The starting design is a 64-residue minibinder that lays its third helix across a C40 family peptidase from Actinomycetota, with a loop and its first helix lending support.

The target sequence, which may be one domain of the protein: MTTTSSRVTTPTTGTDATRATTPAQAADASDVLAVAAKYVGVPYLYGGTTPTGFDCSGYVKYVYATLGISLPRTADQQMRATTQVPRSQARPGDLVSFVSGGRVYHNGIYAGNGMMYDAPKTGGFVSRRAIWTATVVYTRVSRS

The starting binder: QRRMTMNELLDRFTARDLREVAREAGMNISRVKDAEDVWEHLLQQYHQEGEDFYRRVEDFYRRL

Predicted starting complex, target first:
Amino acid sequence: MTTTSSRVTTPTTGTDATRATTPAQAADASDVLAVAAKYVGVPYLYGGTTPTGFDCSGYVKYVYATLGISLPRTADQQMRATTQVPRSQARPGDLVSFVSGGRVYHNGIYAGNGMMYDAPKTGGFVSRRAIWTATVVYTRVSRS
Amino acid sequence: QRRMTMNELLDRFTARDLREVAREAGMNISRVKDAEDVWEHLLQQYHQEGEDFYRRVEDFYRRL
């Protein structure tokens, strides 16, 4: 007679406990997003690369430079210098590049859930907003 | 009927003329140093303003 009911569901041995890696990976993404969020409200400025005003790729460049990572100047160069990832594997901190005719015309920092941080356009300010088109490429910044 | 795409139209300009196109469009690009960066800003502007911007850039090109 099985008493069981059991529903015994013994899981696994806690190998995941050694995976502080997962929390560490989240903390790394949290570091990127924390810096990205710090500059919400900074106005858009053509050619801007500092907190007095940013253009789209100047903002991305500045956020990553604060974390010790050097990115090139234009959004198209930034996409080409980073590793493409499938949309299904995109995660907070990745770059979102808006593409037309094989060239990038806008970018931002992916915040998850279809949202990004970006410096949008003249008259606008760095903000967290929805990604408005599916015609984007996600790329991952790597230190090595 | 095949007119140039915006990318093809922008590629017809010299670096100097790209800056003139941007200036005529009312863009303050004084902090933008490289022609590739001006080019990218013009493409971005097209995606903000659409066909009216295309026509302005095309009209400038025809005046060269």

Along that third helix, the binder's Glu36, Asp37 and Glu40 face the target's stretch from Arg73 to Gln77, while Leu43, Gln44 and His47 gather around the target's Tyr105. The binder's loop, including Met27, Arg31 and Val32, covers the target from Leu45 to Gly47. All structures and outcomes here come from a computer model, and none is measured. Each step mutates the incumbent, the best design so far, and is compared with it.

What happens when the binder takes Asn7→Gln, Asn28→Val and His41→Trp together? Predicted affinity falls sharply. In the incumbent, Asn7 hydrogen-bonds to the backbone of the target's Ser100 and Gly101, Asn28 grazes its Tyr46, and His41 rests on that tyrosine while bonding to the target's Asp55. A tryptophan might crowd this spot, but the model cannot place the variant reliably, and no mutation can be singled out.

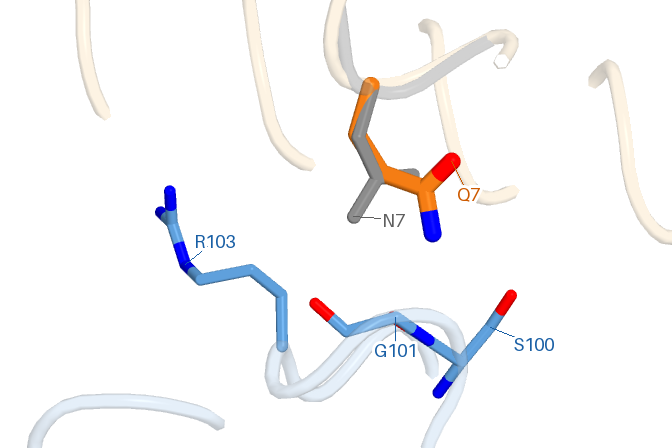
Asn7→Gln overlaid on the incumbent's pose, with the old side chain gray, the new one orange, and the target's Ser100, Gly101 and Arg103 blue. Each close-up shows one of several predicted models, with close polar atoms joined by dashes; the text goes by what most predictions agree on, which may be fewer bonds.

How does Asp34→Glu fare in the binder's loop? By the model, the variant is far less likely to bind. Asp34 has no lasting contact with the target, and the mutation keeps its charge while adding only a methylene group, yet the binding position becomes uncertain. The contacts offer no explanation.

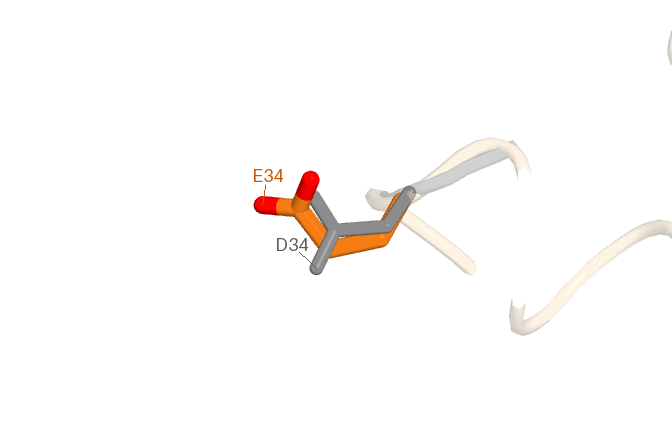
Asp34→Glu overlaid on the incumbent's pose, with no target residue near enough to draw.

What does Trp39→Tyr do in the third helix? Predicted affinity holds about level. Both rings lie against the target's Arg103, so the smaller one seems sufficient. The binder's Asp11 gains a salt bridge to that arginine, while Asn7 and Gln44 give up hydrogen bonds to the target's backbone. The incumbent keeps its tryptophan.

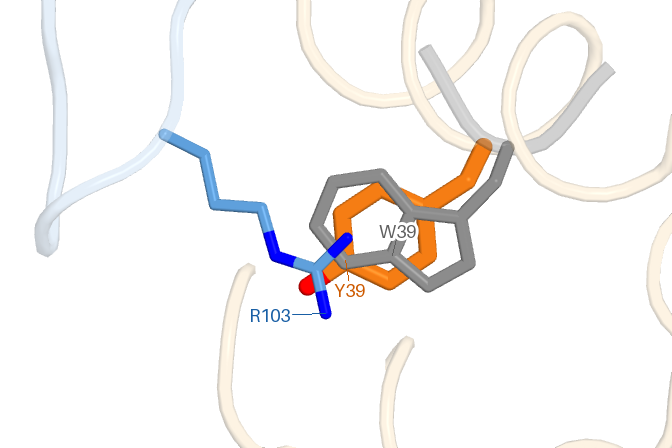
Trp39→Tyr beside the target's Arg103.

Suppose the same helix takes Glu36→Gln, Gln44→Val and His47→Trp: what follows? The modelled interaction gets much weaker, with no dependable docking position. Glu36 normally forms a salt bridge with the target's Arg80, Gln44 hydrogen-bonds to its Tyr44, His106 and Tyr105 backbone, and His47 bonds to its Ser100. Glutamine lacks the charge, valine lacks the polar tip, and tryptophan needs more room, so any of them could be responsible.

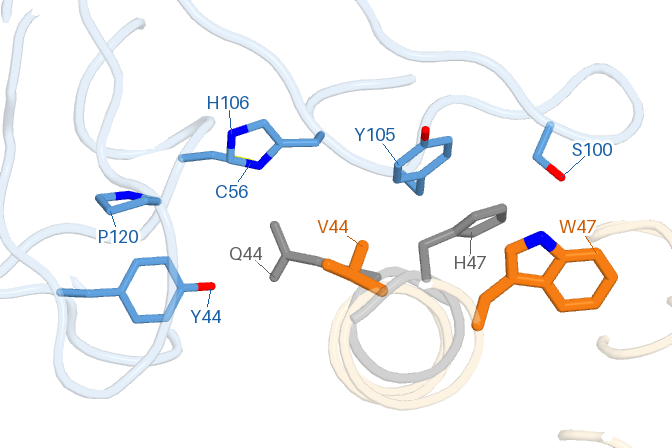
Gln44→Val and His47→Trp overlaid on the incumbent's pose, near the target's Tyr44, Ser100, Tyr105 and His106.

And what of Asp37→Glu, Trp39→Tyr and Glu40→Tyr? Predicted affinity drops steeply, and the model cannot settle on a complex. Since Tyr39 is tolerated alone, suspicion falls on the other mutations. Asp37 pairs with the target's Arg73, and Glu40 hydrogen-bonds to the backbone of its Ala75 and Asp76, a fit that a bulky ring may be unable to copy.

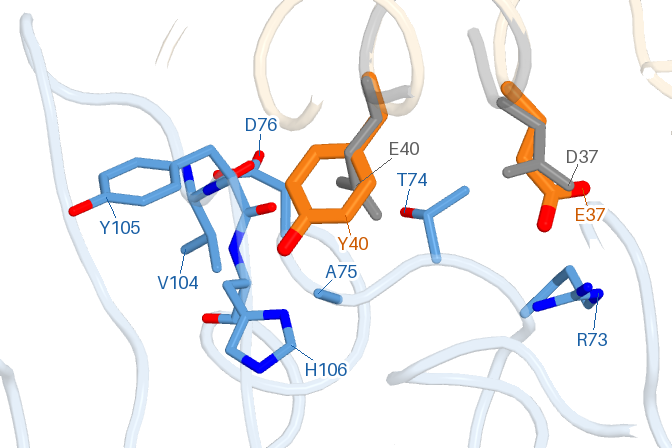
Glu40→Tyr and Asp37→Glu overlaid on the incumbent's pose, beside the target's stretch from Arg73 to Asp76.

Where do Arg31→Lys, Glu36→Phe and Glu40→Pro take the binder? They make it far less likely to bind, by the model, and leave its placement unclear. Arg31 ordinarily leans on the target's Leu45 and Gly47, while the glutamates make polar contacts from Ala75 to Arg80. Neither phenylalanine nor proline can reproduce those side-chain bonds, and proline tends to disrupt a helix, though the effects cannot be separated here.

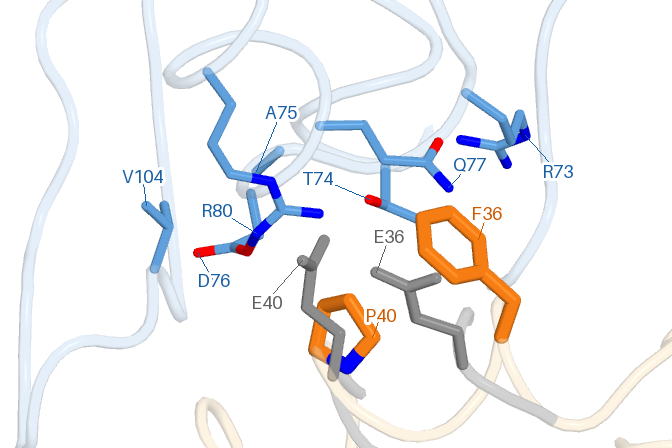
Glu40→Pro and Glu36→Phe overlaid on the incumbent's pose, near the target's Thr74, Ala75, Asp76, Gln77 and Arg80.

What, then, does Arg31→Lys do by itself? The modelled interaction again gets much weaker, and the docking is uncertain. Lysine keeps the positive charge, so charge alone is evidently not enough. Arginine's broad, flat end may suit the target's Leu45 and Gly47 better, or may help hold the binder's loop in shape.

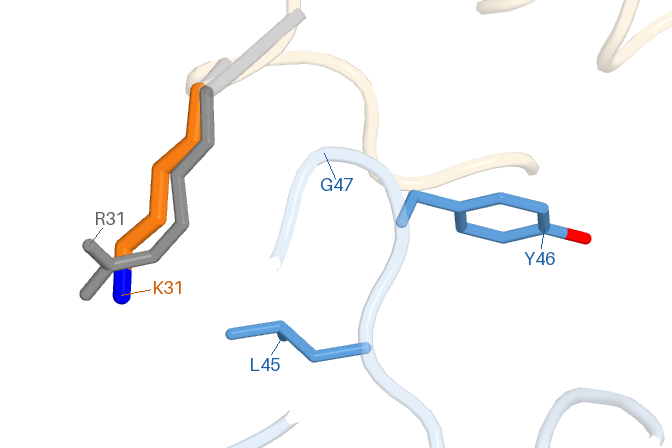
Arg31→Lys overlaid on the incumbent's pose, by the target's Leu45, Tyr46 and Gly47.

How about Asn28→Phe, in the same loop? Predicted affinity falls a long way. Asn28 only brushes the target's Tyr46, and the variant has no trustworthy arrangement to compare with it. Asparagine can adopt backbone angles that most residues find costly, so loop shape may be involved, but the contacts do not settle the matter.

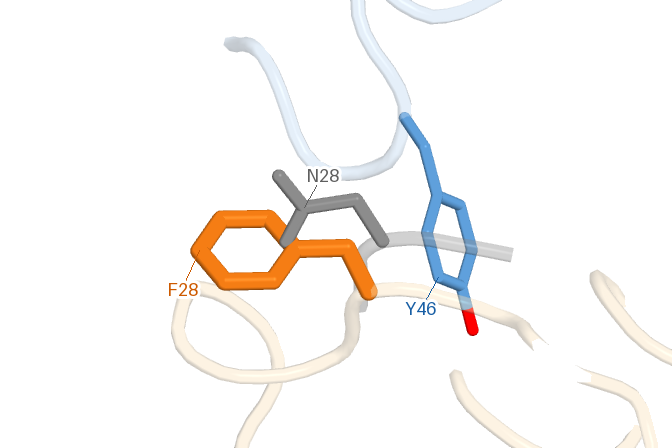
Asn28→Phe near the target's Tyr46.

What comes of combining Asn7→Glu, Leu43→Phe and Gln44→Lys? The model finds binding much less likely and cannot position the binder securely. Asn7 ordinarily bonds to the target's backbone at Ser100 and Gly101, while Leu43 and Gln44 both lie against its Tyr105. Extra bulk and a new charge beside that ring are plausible costs, though neither is tested alone.

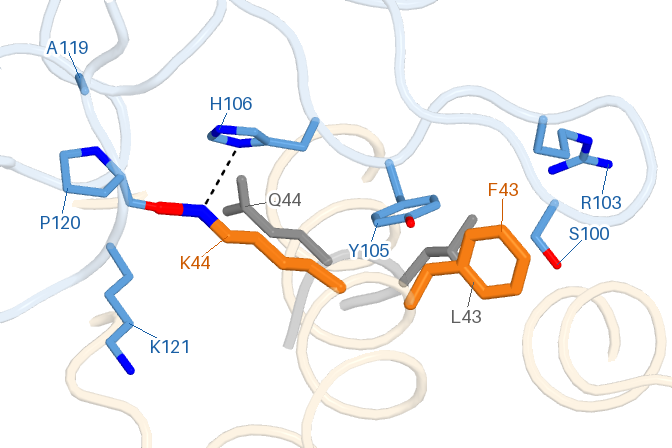
Gln44→Lys and Leu43→Phe near the target's Tyr105, His106 and Pro120.

What is the effect of Glu36→Asp, Asp37→Val and Leu43→Met? Predicted affinity rises, and this variant becomes the incumbent. Glu36 and Asp37 have salt bridges with the target's Arg80 and Arg73, but also sit near its acidic Asp76 and Asp55. The shorter Asp36 merely skims the surface, Val37 nestles against Arg73 without a charge, and Met43 touches Tyr105 more lightly than leucine does.

Elsewhere, the binder's Asp11 pairs with Arg103, Ile29 reaches Tyr46, and Glu40 bonds to Ser57 in place of the Asp76 backbone, although Arg31 slips off the target. Relief from like-charge repulsion may outweigh the lost salt bridges, but the credit belongs to the mutations jointly.

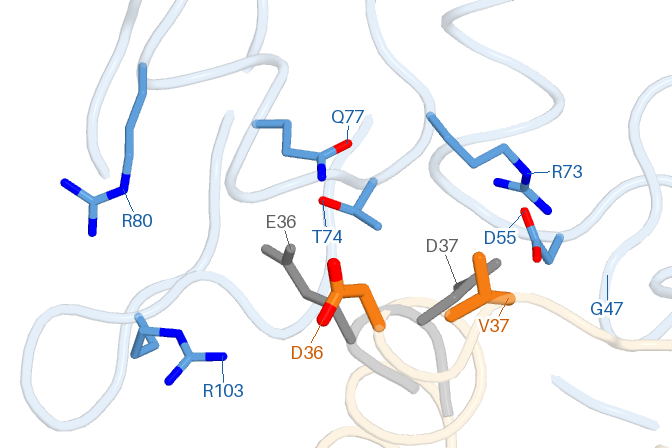
Glu36→Asp and Asp37→Val near the target's Asp55, Arg73, Thr74, Gln77 and Arg80.

With those mutations in place, how does Glu40→His turn out? The modelled interaction gets much weaker. Glu40 hydrogen-bonds to the target's Ser57 and Ala75 backbone and rests on its Thr74. Histidine abandons all of these, leaning on Asp76 and bonding to the Val104 backbone instead. This suggests that the site wants glutamate's reach and its ability to accept hydrogen bonds.

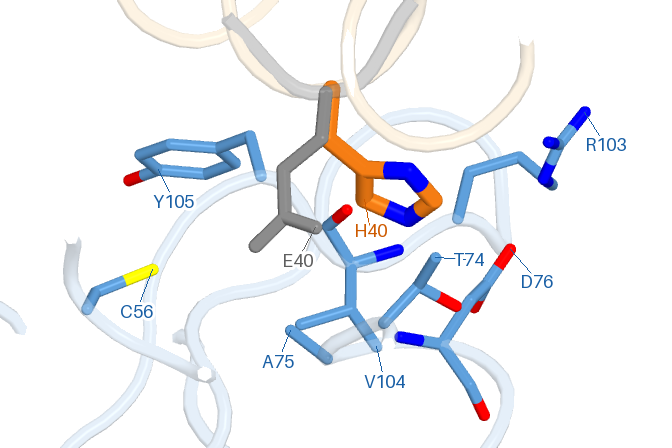
Glu40→His among the target's Thr74, Ala75, Asp76 and Val104.

What does the model make of Trp39→Lys? Predicted affinity is essentially unchanged, and the incumbent stays. Lysine lies along the target's Arg103 as tryptophan does, despite their like charges, though the binder's Asp11 loses its salt bridge there. With tyrosine also tolerated earlier, position 39 appears to need some contact surface but no particular ring.

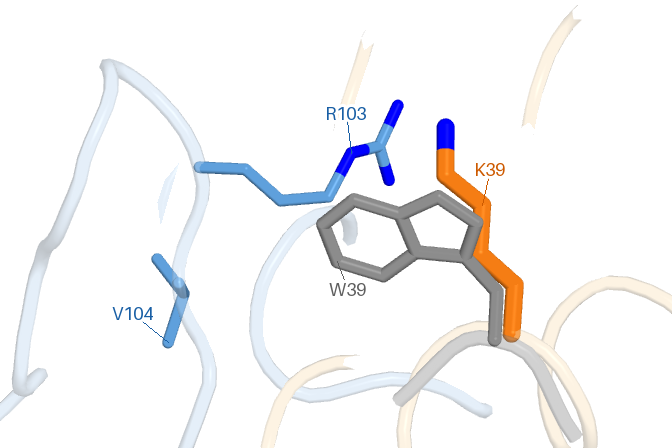
Trp39→Lys beside the target's Arg103 and Val104.

Now take Ile29→Val, Val37→Asn and Glu40→Asn: what results? The binder is far less likely to bind, by the model, and has no clear resting place. Shortening Ile29 may pull it away from the target's Tyr46, Asn37 puts a polar group where valine meets Arg73, and Asn40 may fall short of Ser57 and Ala75. Their shares of the loss are unknown.

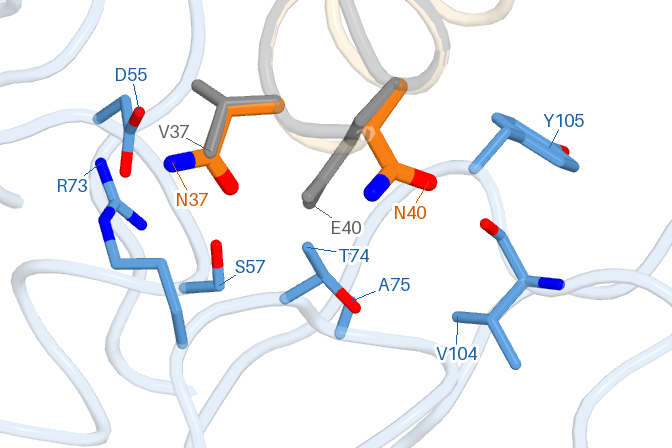
Glu40→Asn and Val37→Asn overlaid on the incumbent's pose, near the target's Ser57, Arg73, Thr74 and Ala75.

What happens with Val37→Ser alone? Predicted affinity falls. Valine sits against the target's Arg73, whereas serine only grazes Arg73 and Thr74. The binder's Ile29 also leaves Tyr46 and Glu40 loses Ser57, and new contacts, including a salt bridge from Asp36 to Arg103, do not make up the difference. Valine's nonpolar bulk probably helps seat this part of the helix.

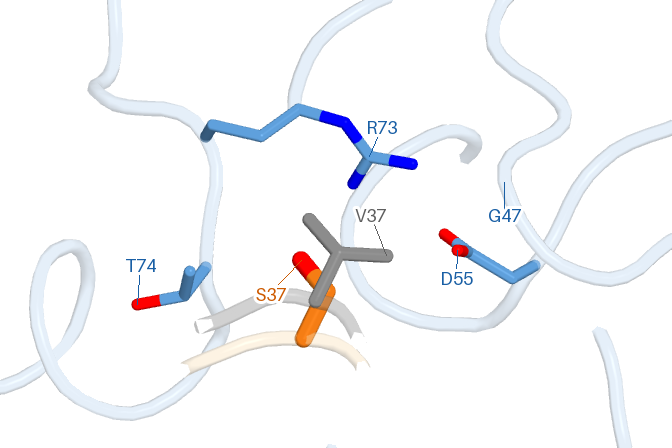
Val37→Ser near the target's Asp55, Arg73 and Thr74.

How do Val37→Thr, Trp39→Tyr and Gln44→Asn behave together? The modelled interaction weakens greatly. Threonine has valine's shape but, like serine, makes only glancing contact with the target's Arg73. Tyr39 stays on Arg103, and Asn44 keeps the bond to His106 while trading the target's Tyr44 for its Tyr105 backbone. The binder's Asn7 and Ile29 also lose their holds, so the cost may be spread across the interface.

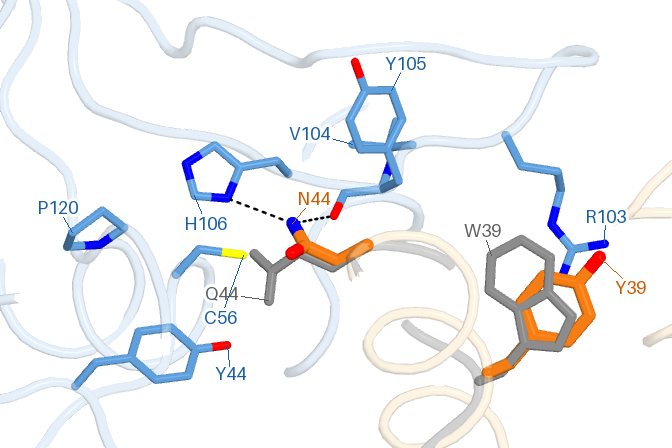
Gln44→Asn and Trp39→Tyr near the target's Tyr44, Arg103, Tyr105 and His106.

What about Asn28→Lys, Gln45→Leu and Gln48→Val? Binding becomes less likely, by the model. Lys28 and Leu45 lose the light touch their predecessors have on the target's Tyr46, and Val48 scarcely reaches Lys121, where the longer glutamine rests. The binder's first helix also rearranges its contacts, with Met6 coming in as Asn7 loses its bonds to the target's backbone. Small losses at the rim may be adding up.

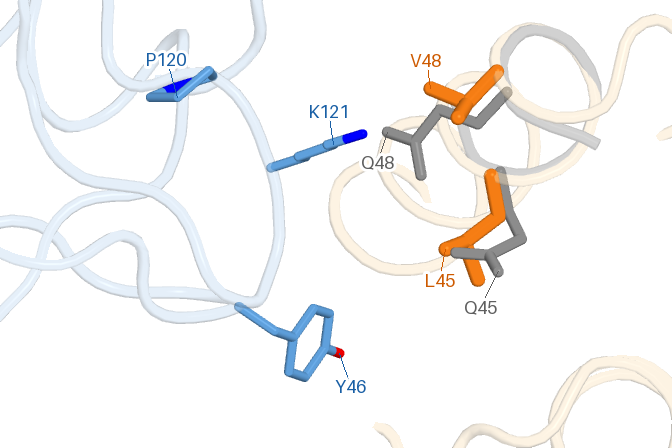
Gln48→Val and Gln45→Leu near the target's Tyr46, Pro120 and Lys121.

Where does the binder stand after Asn7→Glu, Asp11→Glu and Gln44→Leu? Predicted affinity stays about the same, so the mutations are not kept. Glu7 retains a bond to the target's Gly101 backbone, and Glu11 preserves the salt bridge to Arg103. Leu44 exchanges glutamine's hydrogen bonds to the target's Tyr44 and His106 for nonpolar contact with Tyr105 and His106. Those bonds thus seem replaceable, at least in this company, where the binder's Asp36 also pairs with Arg103.

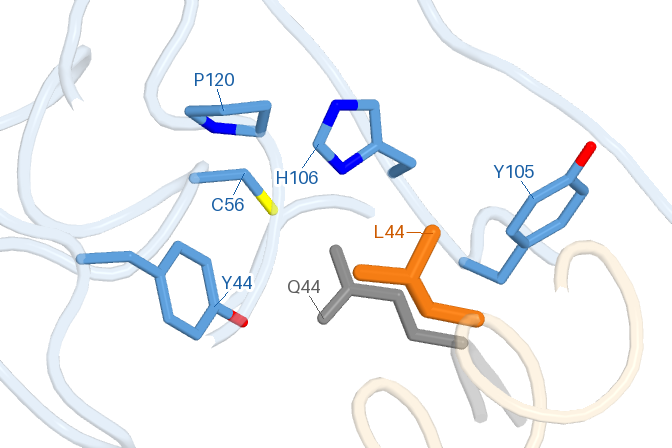
Gln44→Leu among the target's Tyr44, Tyr105, His106 and Pro120.

What follows from Met27→Glu, Glu40→Pro and Gln48→Lys? Predicted affinity plunges, and the model offers no reliable complex. Glu27 puts a charge where methionine covers the target's Tyr46, Lys48 brings a like charge toward its Lys121, and Pro40 cannot make glutamate's bonds to Ser57 and Ala75. The result fits the earlier losses at position 40 without isolating that cause.

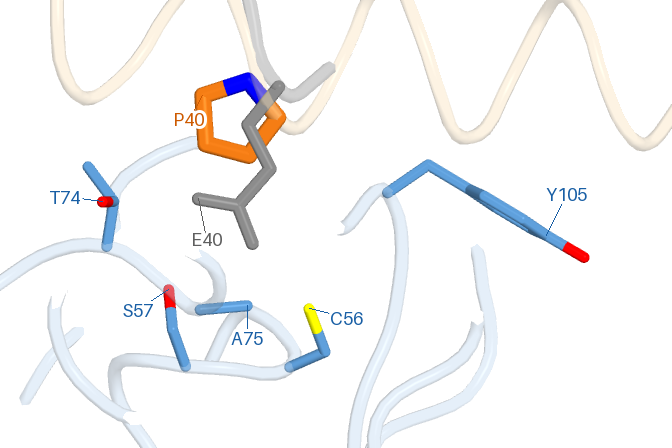
Glu40→Pro overlaid on the incumbent's pose, near the target's Ser57, Thr74, Ala75 and Tyr105.

And how does Val32→Gln play out in the loop? The modelled interaction gets stronger, making this the new incumbent. Valine simply rests on the target's Tyr46, whereas Gln32 spreads over Tyr46 and Gly47 and hydrogen-bonds to the tyrosine through its own backbone. The binder's Arg31 returns to Leu45 and Gly47, though Asp11 loses its salt bridge to Arg103. The longer, unbranched side chain probably lets the loop settle more closely.

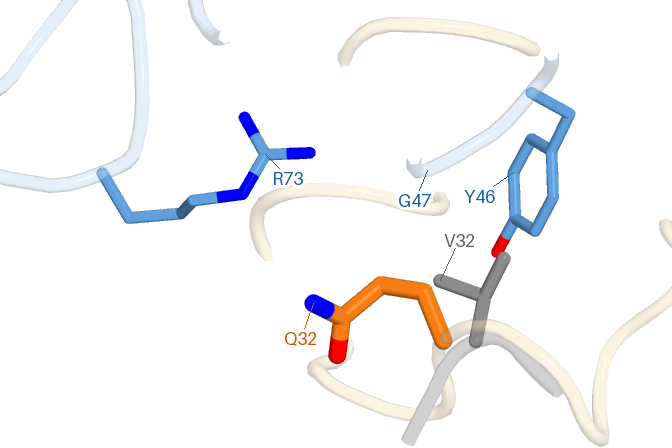
Val32→Gln beside the target's Tyr46, Gly47 and Arg73.

That variant is the best design overall, carrying Val32→Gln, Glu36→Asp, Asp37→Val and Leu43→Met, with a confidently modelled interface and higher predicted affinity than the start.

Its sequence: QRRMTMNELLDRFTARDLREVAREAGMNISRQKDADVVWEHLMQQYHQEGEDFYRRVEDFYRRL

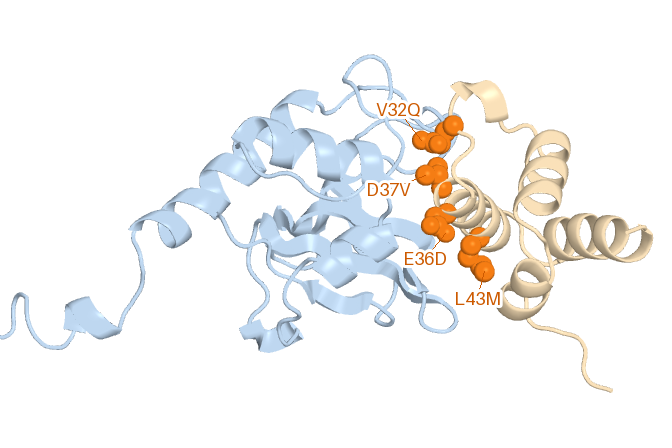
The whole final complex, with the target pale blue, the binder pale orange, and the side chains that differ from the start as orange spheres.

For this target, the predictions favor a binder that covers Tyr46 and its neighbors with a close-fitting loop, using Met27, Ile29, Arg31 and Gln32, while a helix runs from the target's Arg73 to its Tyr105. On that helix they favor nonpolar valine at position 37 against Arg73, and glutamate at 40, which reaches Ser57 and the Ala75 backbone and is replaced only at a heavy predicted cost in these steps. In the best design, the binder's Asp36 pairs with Arg103, His41 meets the target's Tyr44 and Tyr46, and Met43, Gln44 and His47 surround Tyr105, though the need for each is not tested singly.

The model leaves some freedom at binder position 39, which accepts tryptophan, tyrosine or lysine, and at 44, where leucine can stand in for glutamine alongside other mutations. It disfavors a small polar residue at 37, histidine at 40 and, less certainly, acids crowded against the target's Asp55 and Asp76. It also argues for keeping the loop's Asn28, Arg31 and Asp34, where even a conservative swap or a change away from the contact surface can sharply lower predicted affinity.